The target is a putative periplasmic or secreted lipoprotein from Bacillota.

Target sequence: MSDKPKDKDKALQHKVQQMLDSDKDLQGYALKANVIDGEVQVSGVVDALAEQNRLRERLAKMPGVKRVELGLAVSTDGAIDDSKVTAEVMEELEANPGVDLRHVGAKSVDGTVFLMGRVDTPEEEQEAIASASKARGVTRVVSQLKNRPGDRYDEESLEEIFHHQVNNDEEDGGVRIF

Starting binder sequence: SEEERKELRKIALRKDLREVKWPIRRAERKLNRNKKLFARNPDISEEIQQMVTNFFESELEKLEKEREELHKELQAV

All structures and binding effects described here are computed, not measured.

## Variant 1

The starting binder receives R14S, E19S, R29Y and Q75R. R14 lies against target G28 and A30, E19 pairs with target R136, R29 forms salt bridges to target E88, E91 and E92, and Q75 grazes target D21. Computed binding goes down sharply, and the binder cannot be placed reliably. Removing the charge facing the glutamate cluster is one plausible cause.

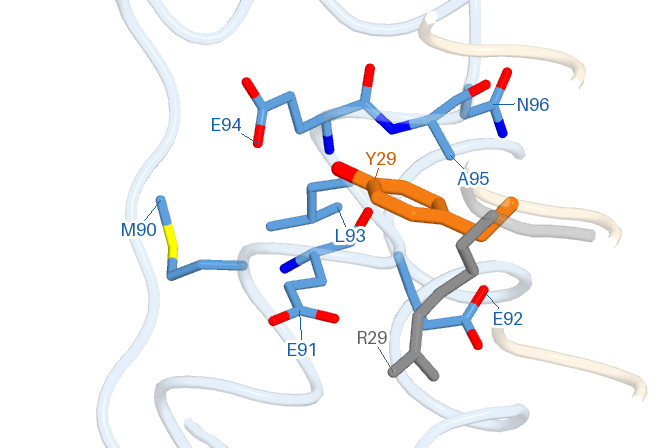
R29Y near target E91, E92 and A95, with the old side chain gray, the new one orange and target residues blue. Only one of the repeated predictions is pictured each time, with dashes for its possible hydrogen bonds; a bond that most other predictions lack is treated as absent in the text.

## Variant 2

This variant combines K21I, W22Y, R33H and K36N. K21 bonds to target Y29 and E51, W22 rests against target D47, A135 and R136, R33 pairs with target E94, and K36 hydrogen-bonds to the target backbone at E94 and N96. The set is predicted to weaken binding greatly, leaving no dependable pose. Isoleucine cannot make lysine's polar bonds, and asparagine may be too short to reach the backbone.

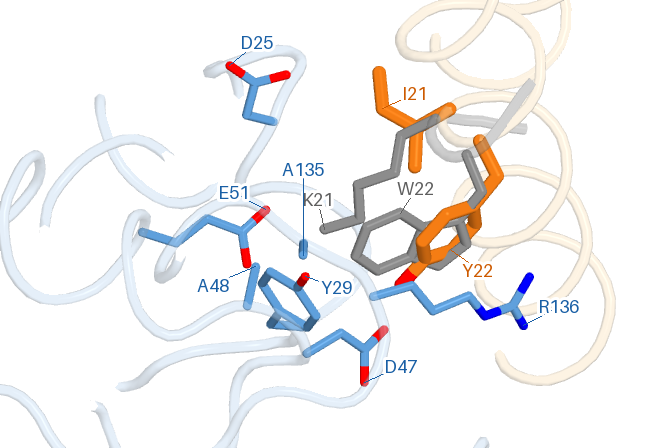
W22Y and K21I near target Y29, D47, E51 and R136.

## Variant 3

R14N, K21N, W22E and R25N replace the binder residues touching target G28, E51, D47 and E92, respectively. The variant ranks lower. It docks differently, and none of the new residues keeps a stable contact. Lost positive charge and an added carboxylate probably suit this acidic surface poorly.

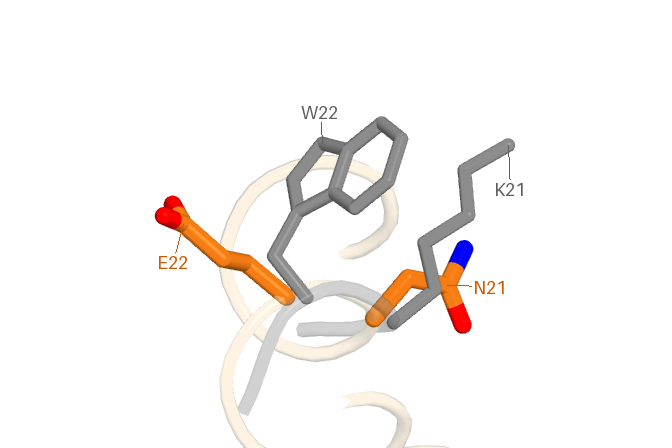
W22E and K21N, with the old binder laid onto the new pose and no target residue near enough to draw.

## Variant 4

The substitutions are E19D, R29F, K36R and R67Q. The first three alter contacts with target R136, the glutamate cluster and the backbone around N96; R67 pairs with target D25 and lies beside target K24. Computed binding goes down steeply. The pose shifts, binder D19 and Q67 disengage, and R36 only brushes target E94. F29 touches target E91 and A95 without salt bridges, suggesting that bulk does not replace charge here.

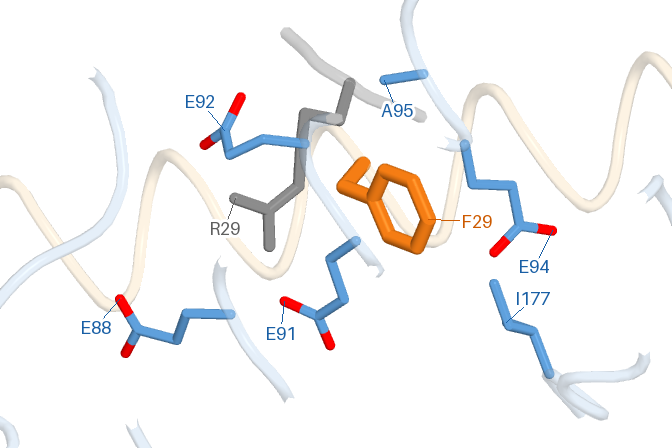
R29F near target E88, E91, E92 and A95.

## Variant 5

W22V shrinks the ring lying against target D47, A135 and R136, while R26Y replaces the partner of target E88. The pair is predicted to impair binding. V22 reaches only target R136, Y26 finds no lasting partner, and binder E19 loses its salt bridge. Either the smaller side chain or the missing charge could be responsible.

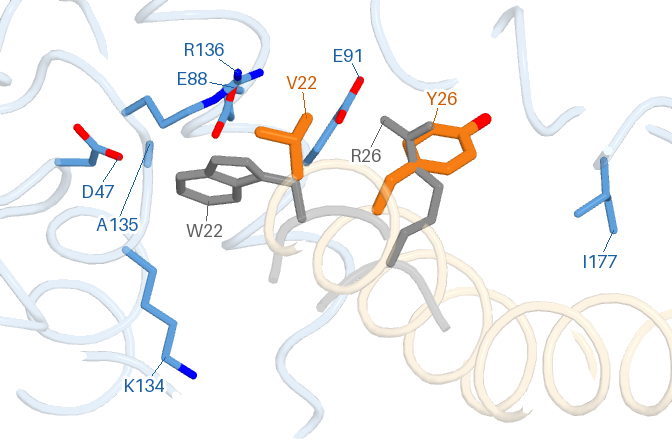
W22V and R26Y near target D47, E88 and R136.

## Variant 6

R14E, R25H, R29H and R67T replace arginines that contact target G28, E92, the glutamate cluster and D25, respectively. This variant ranks lower than the starting binder. It adopts another pose, with all four positions disengaged. Histidine is shorter than arginine and mostly neutral, so it probably pairs less well with glutamates.

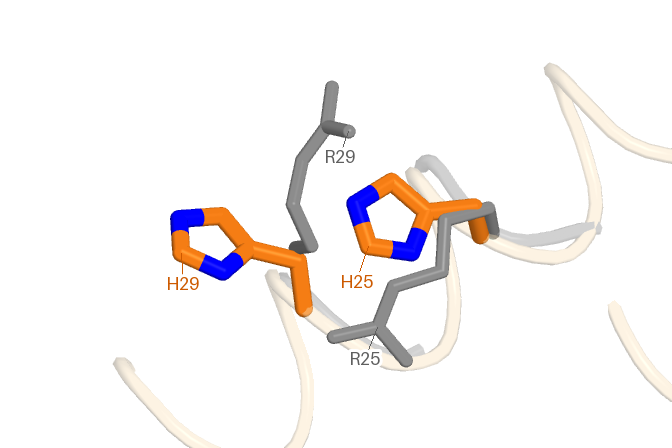
R29H and R25H, with the old binder laid onto the new pose and no target residue within drawing range.

## Variant 7

R29H is combined with Q75H. R29 bridges target E88, E91 and E92, whereas Q75 only skims target D21. Computed binding goes down markedly, and the placement becomes uncertain. Given how little Q75 touches, losing R29 is the likelier cause, although it is not tested alone.

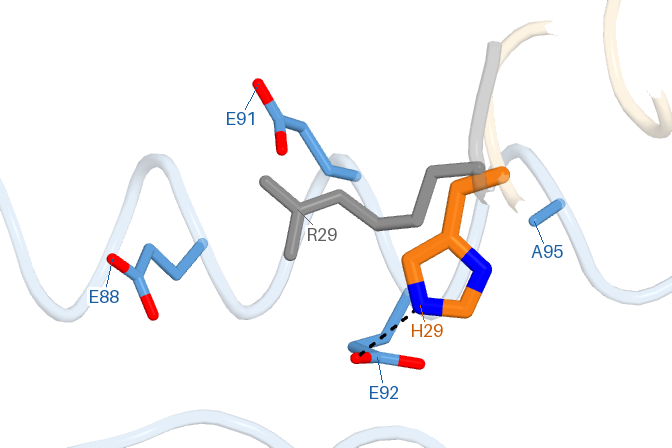
R29H near target E88, E91, E92 and A95.

## Variant 8

E19Y replaces the partner of target R136, and E64W replaces a residue in faint contact with target K24. Together they are predicted to weaken binding. Y19 merely grazes target D77 and R136, and W64 makes no sustained contact. Neither ring finds a surface to cover, but the contacts leave the cause unclear.

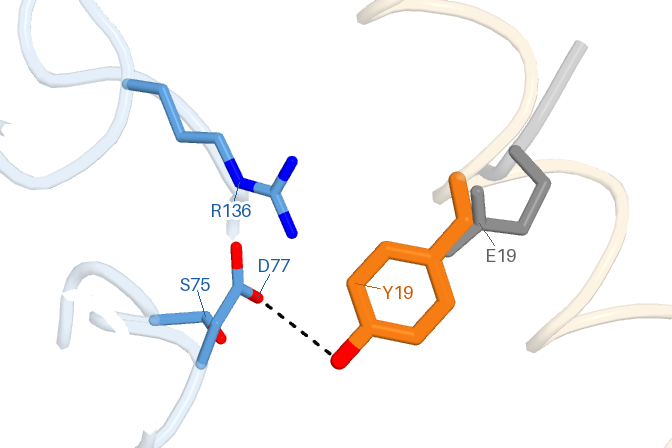
E19Y near target S75, D77 and R136.

## Variant 9

S1G changes the binder's N-terminus, which has no target partner, and R33A removes a salt bridge to target E94. Computed binding goes up, making this the best design so far, and both substitutions are carried forward.

A33 still touches target E94. Binder K21 gains packing against target D25, W22 a hydrogen bond to target D47, and R29 packing against target E88, while the salt bridge from binder E19 disappears. A smaller residue 33 may let the helix settle more closely, though S1G could also contribute.

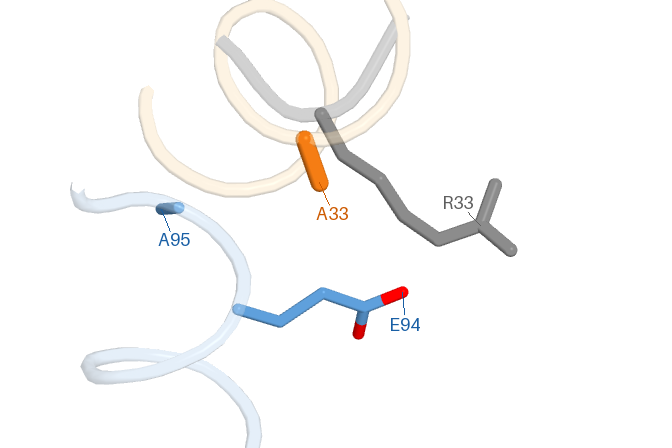
R33A near target E94 and A95.

## Variant 10

The best design so far receives R18S, K21S, R29I and K36T. R18 pairs with target D47, K21 with target E51 and R29 with the glutamate cluster, while K36 bonds to the target backbone at L93, E94, N96 and V99. The variant ranks much lower and has no reliable docking arrangement. Shorter, uncharged side chains presumably cannot maintain these anchors along the first helix.

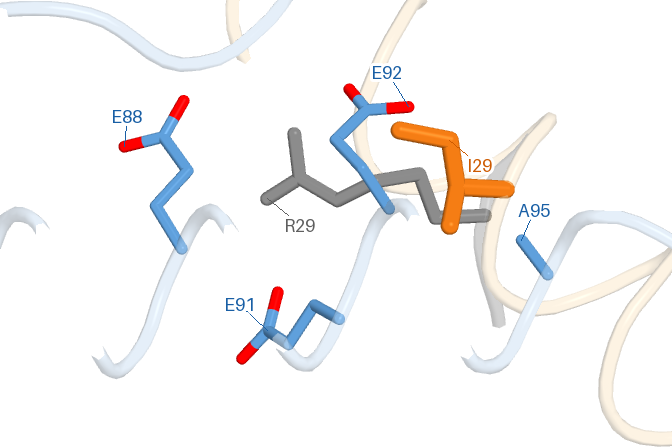
R29I near target E88, E91, E92 and A95.

## Variant 11

R25Y, N32W, A33K and H71L alter residues that contact target E92, A95, E94 and Q27, respectively. The combination is predicted to impair binding severely.

Yet Y25 hydrogen-bonds to target E92, W32 lies against target A95 and P97, and K33 bridges target E91 and E94. L71 touches target Q27 without histidine's hydrogen bond, and binder K36 loses its bonds to target L93 and N96. Added bulk at 32 and 33 may disturb that backbone anchor.

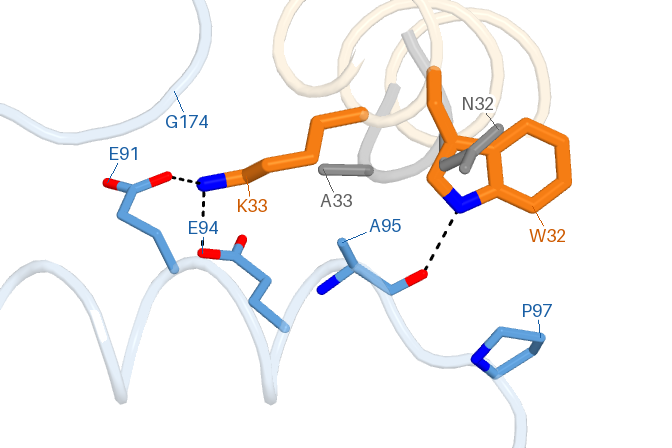
A33K and N32W near target E91, E94, A95 and P97.

## Variant 12

R18D and K30E reverse the charges paired with target D47 and E91. Computed binding goes down substantially, and no trustworthy pose emerges. Both new carboxylates would face acidic residues, making repulsion a likely explanation.

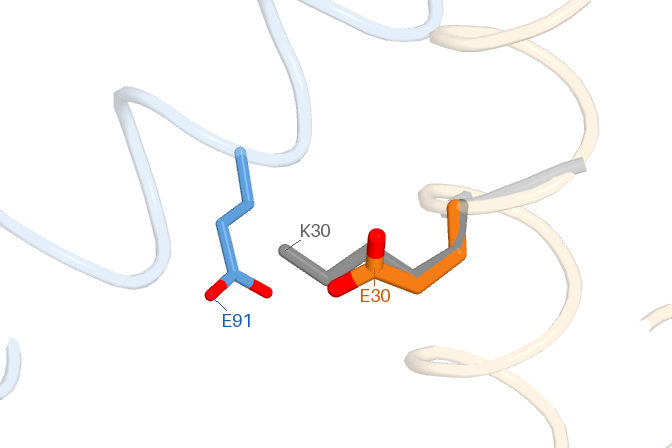
K30E beside target E91.

## Variant 13

K21S is paired with R25Y. K21 bonds to target D25, Y29 and E51, and R25 bridges target E92 while sitting near the like charge of target K134. The variant ranks far lower, with its position on the target unresolved. Any relief of repulsion from K134 appears to be outweighed by the lost salt bridges.

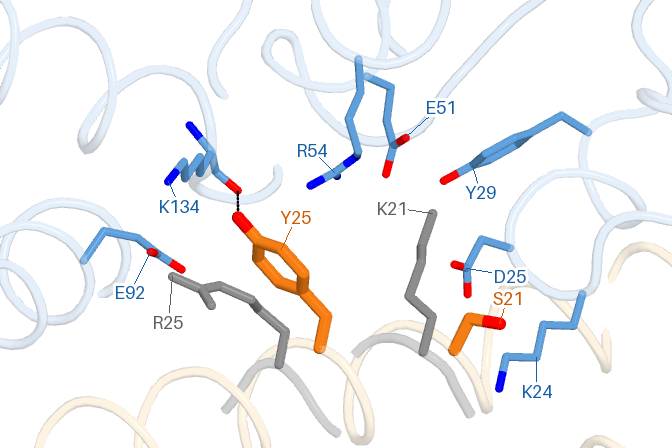
K21S and R25Y near target D25, Y29, E51, E92 and K134.

## Variant 14

K21H and W22R change adjacent residues: the lysine paired with target E51 and the tryptophan against target D47, A48 and R136. They are predicted to weaken binding considerably, and docking becomes unreliable. Histidine probably lacks the required reach and charge, while the new arginine may repel target R136.

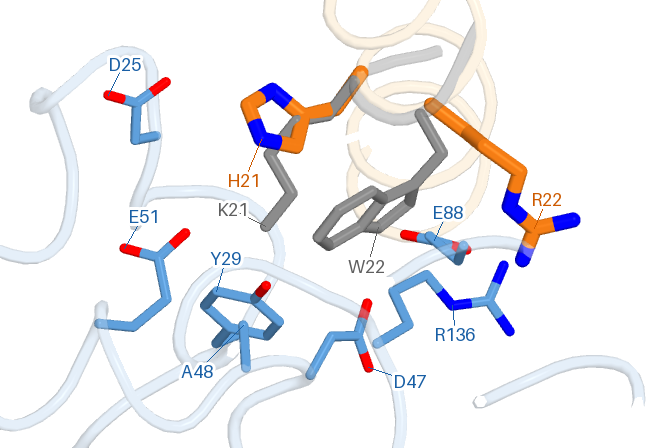
W22R and K21H near target Y29, D47, E51 and R136.

## Variant 15

This variant carries R14G, R29H, N32S and R40Y. R14 covers target G28 and A30, R29 engages the glutamate cluster, N32 touches target A95, and R40 sits near the like-charged target R102. Computed binding goes down sharply, without a credible pose. Losing R29 is again a candidate cause, and glycine may also loosen the helix.

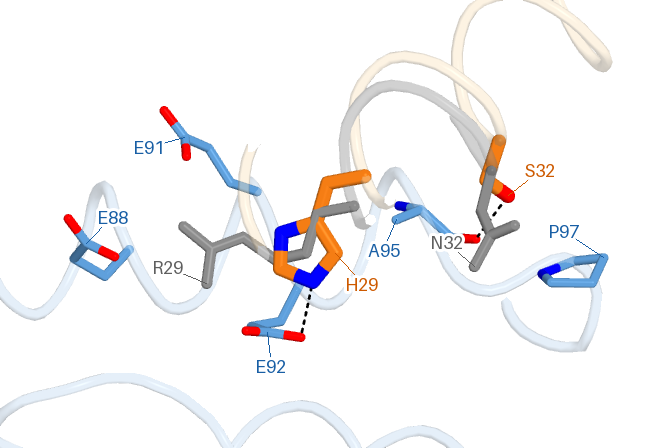
R29H and N32S near target E88, E91, E92 and A95.

## Variant 16

L17Q, R18Y, K21H and R67F replace residues that contact target Q27, D47, E51 and D25, respectively. The result ranks much lower and cannot be docked with confidence. Removing positive charges around the target's D25–Y29 loop and its neighboring acids probably undermines this end of the interface.

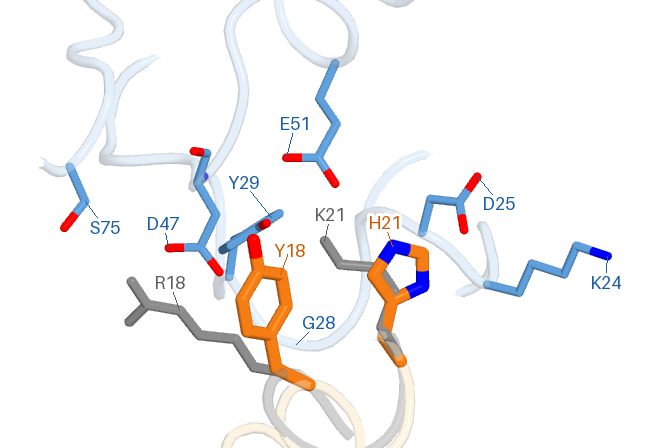
R18Y and K21H near target D25, Y29, D47 and E51.

## Variant 17

The substitutions are L37R, R40K, M51R and H71Y. L37 and M51 have no persistent target contacts, R40 lies near target R102, and H71 hydrogen-bonds to target Q27. The set is predicted to strengthen binding, and all four are carried forward in the best design so far.

R37 forms a salt bridge to target E94, and Y71 lies across target S22 and Q27. K40 avoids the close approach to target R102, while R51 remains unengaged. The added charge pair, broader ring contact and reduced repulsion could each help.

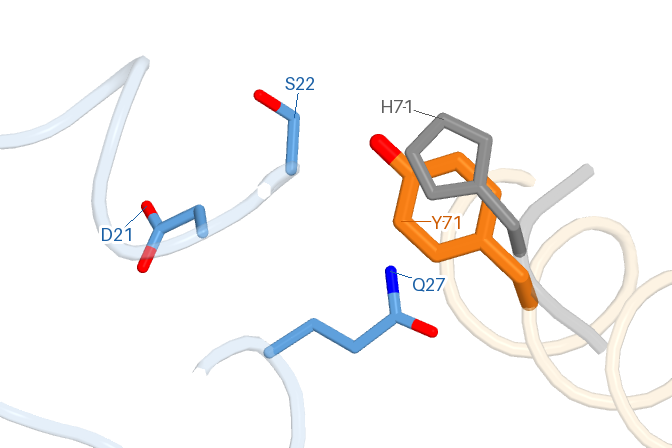
H71Y near target D21, S22 and Q27.

## Variant 18

R14I, W22Y, N32W and Y71H alter contacts with target G28 and A30, D47 and A48, A95, and S22 and Q27, respectively. Computed binding goes down. I14 loses target A30, Y22 keeps the hydrogen bond to target D47 but loses A48, and W32 still touches only target A95. H71 regains its bond to target Q27, but binder K30 loses target E91. Several small losses probably add up.

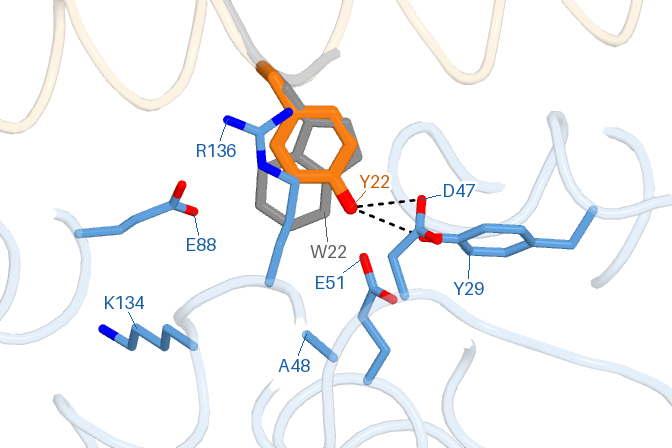
W22Y near target D47, A48 and R136.

## What the predictions favor

Variant 17 is the best design overall. It carries S1G, R33A, L37R, R40K, M51R and H71Y, ranks far higher than the starting binder, and has a confidently predicted interface.

Final binder sequence: GEEERKELRKIALRKDLREVKWPIRRAERKLNANKKRFAKNPDISEEIQQRVTNFFESELEKLEKEREELYKELQAV

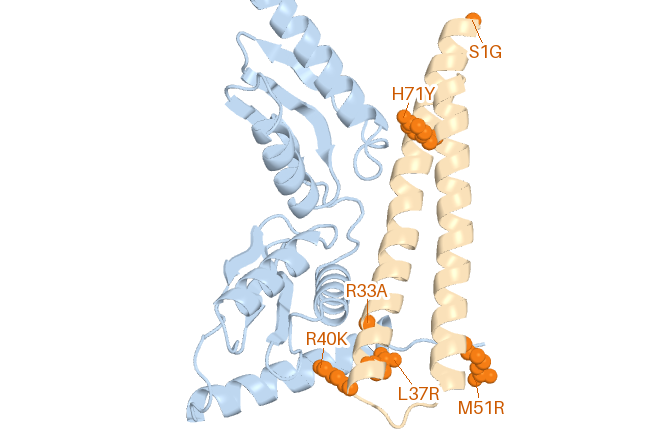
The final complex, with the target pale blue, the binder pale orange and side chains that differ from the start as orange spheres.

The predictions favor long, positive side chains along the binder's first helix. R29 engages target E88, E91 and E92, flanked by R25, R26 and K30, with R37 reaching target E94. R18 and K21 pair with target D47 and E51, and K36 bonds to the target backbone around N96. Every variant replacing K21 or R29 ranks lower, although always alongside other substitutions.

Packing complements these charges. The best design has W22 against target D47, A48 and R136, R14 and L17 along the target's Q27–A30 loop, and Y71 over target S22 and Q27. It keeps positions 32 and 33 small and does without the salt bridge from binder E19.

The predictions disfavor acidic residues facing the target's carboxylates, short or neutral replacements for the basic anchors, smaller or charged residues at binder position 22, and added bulk at 32 and 33.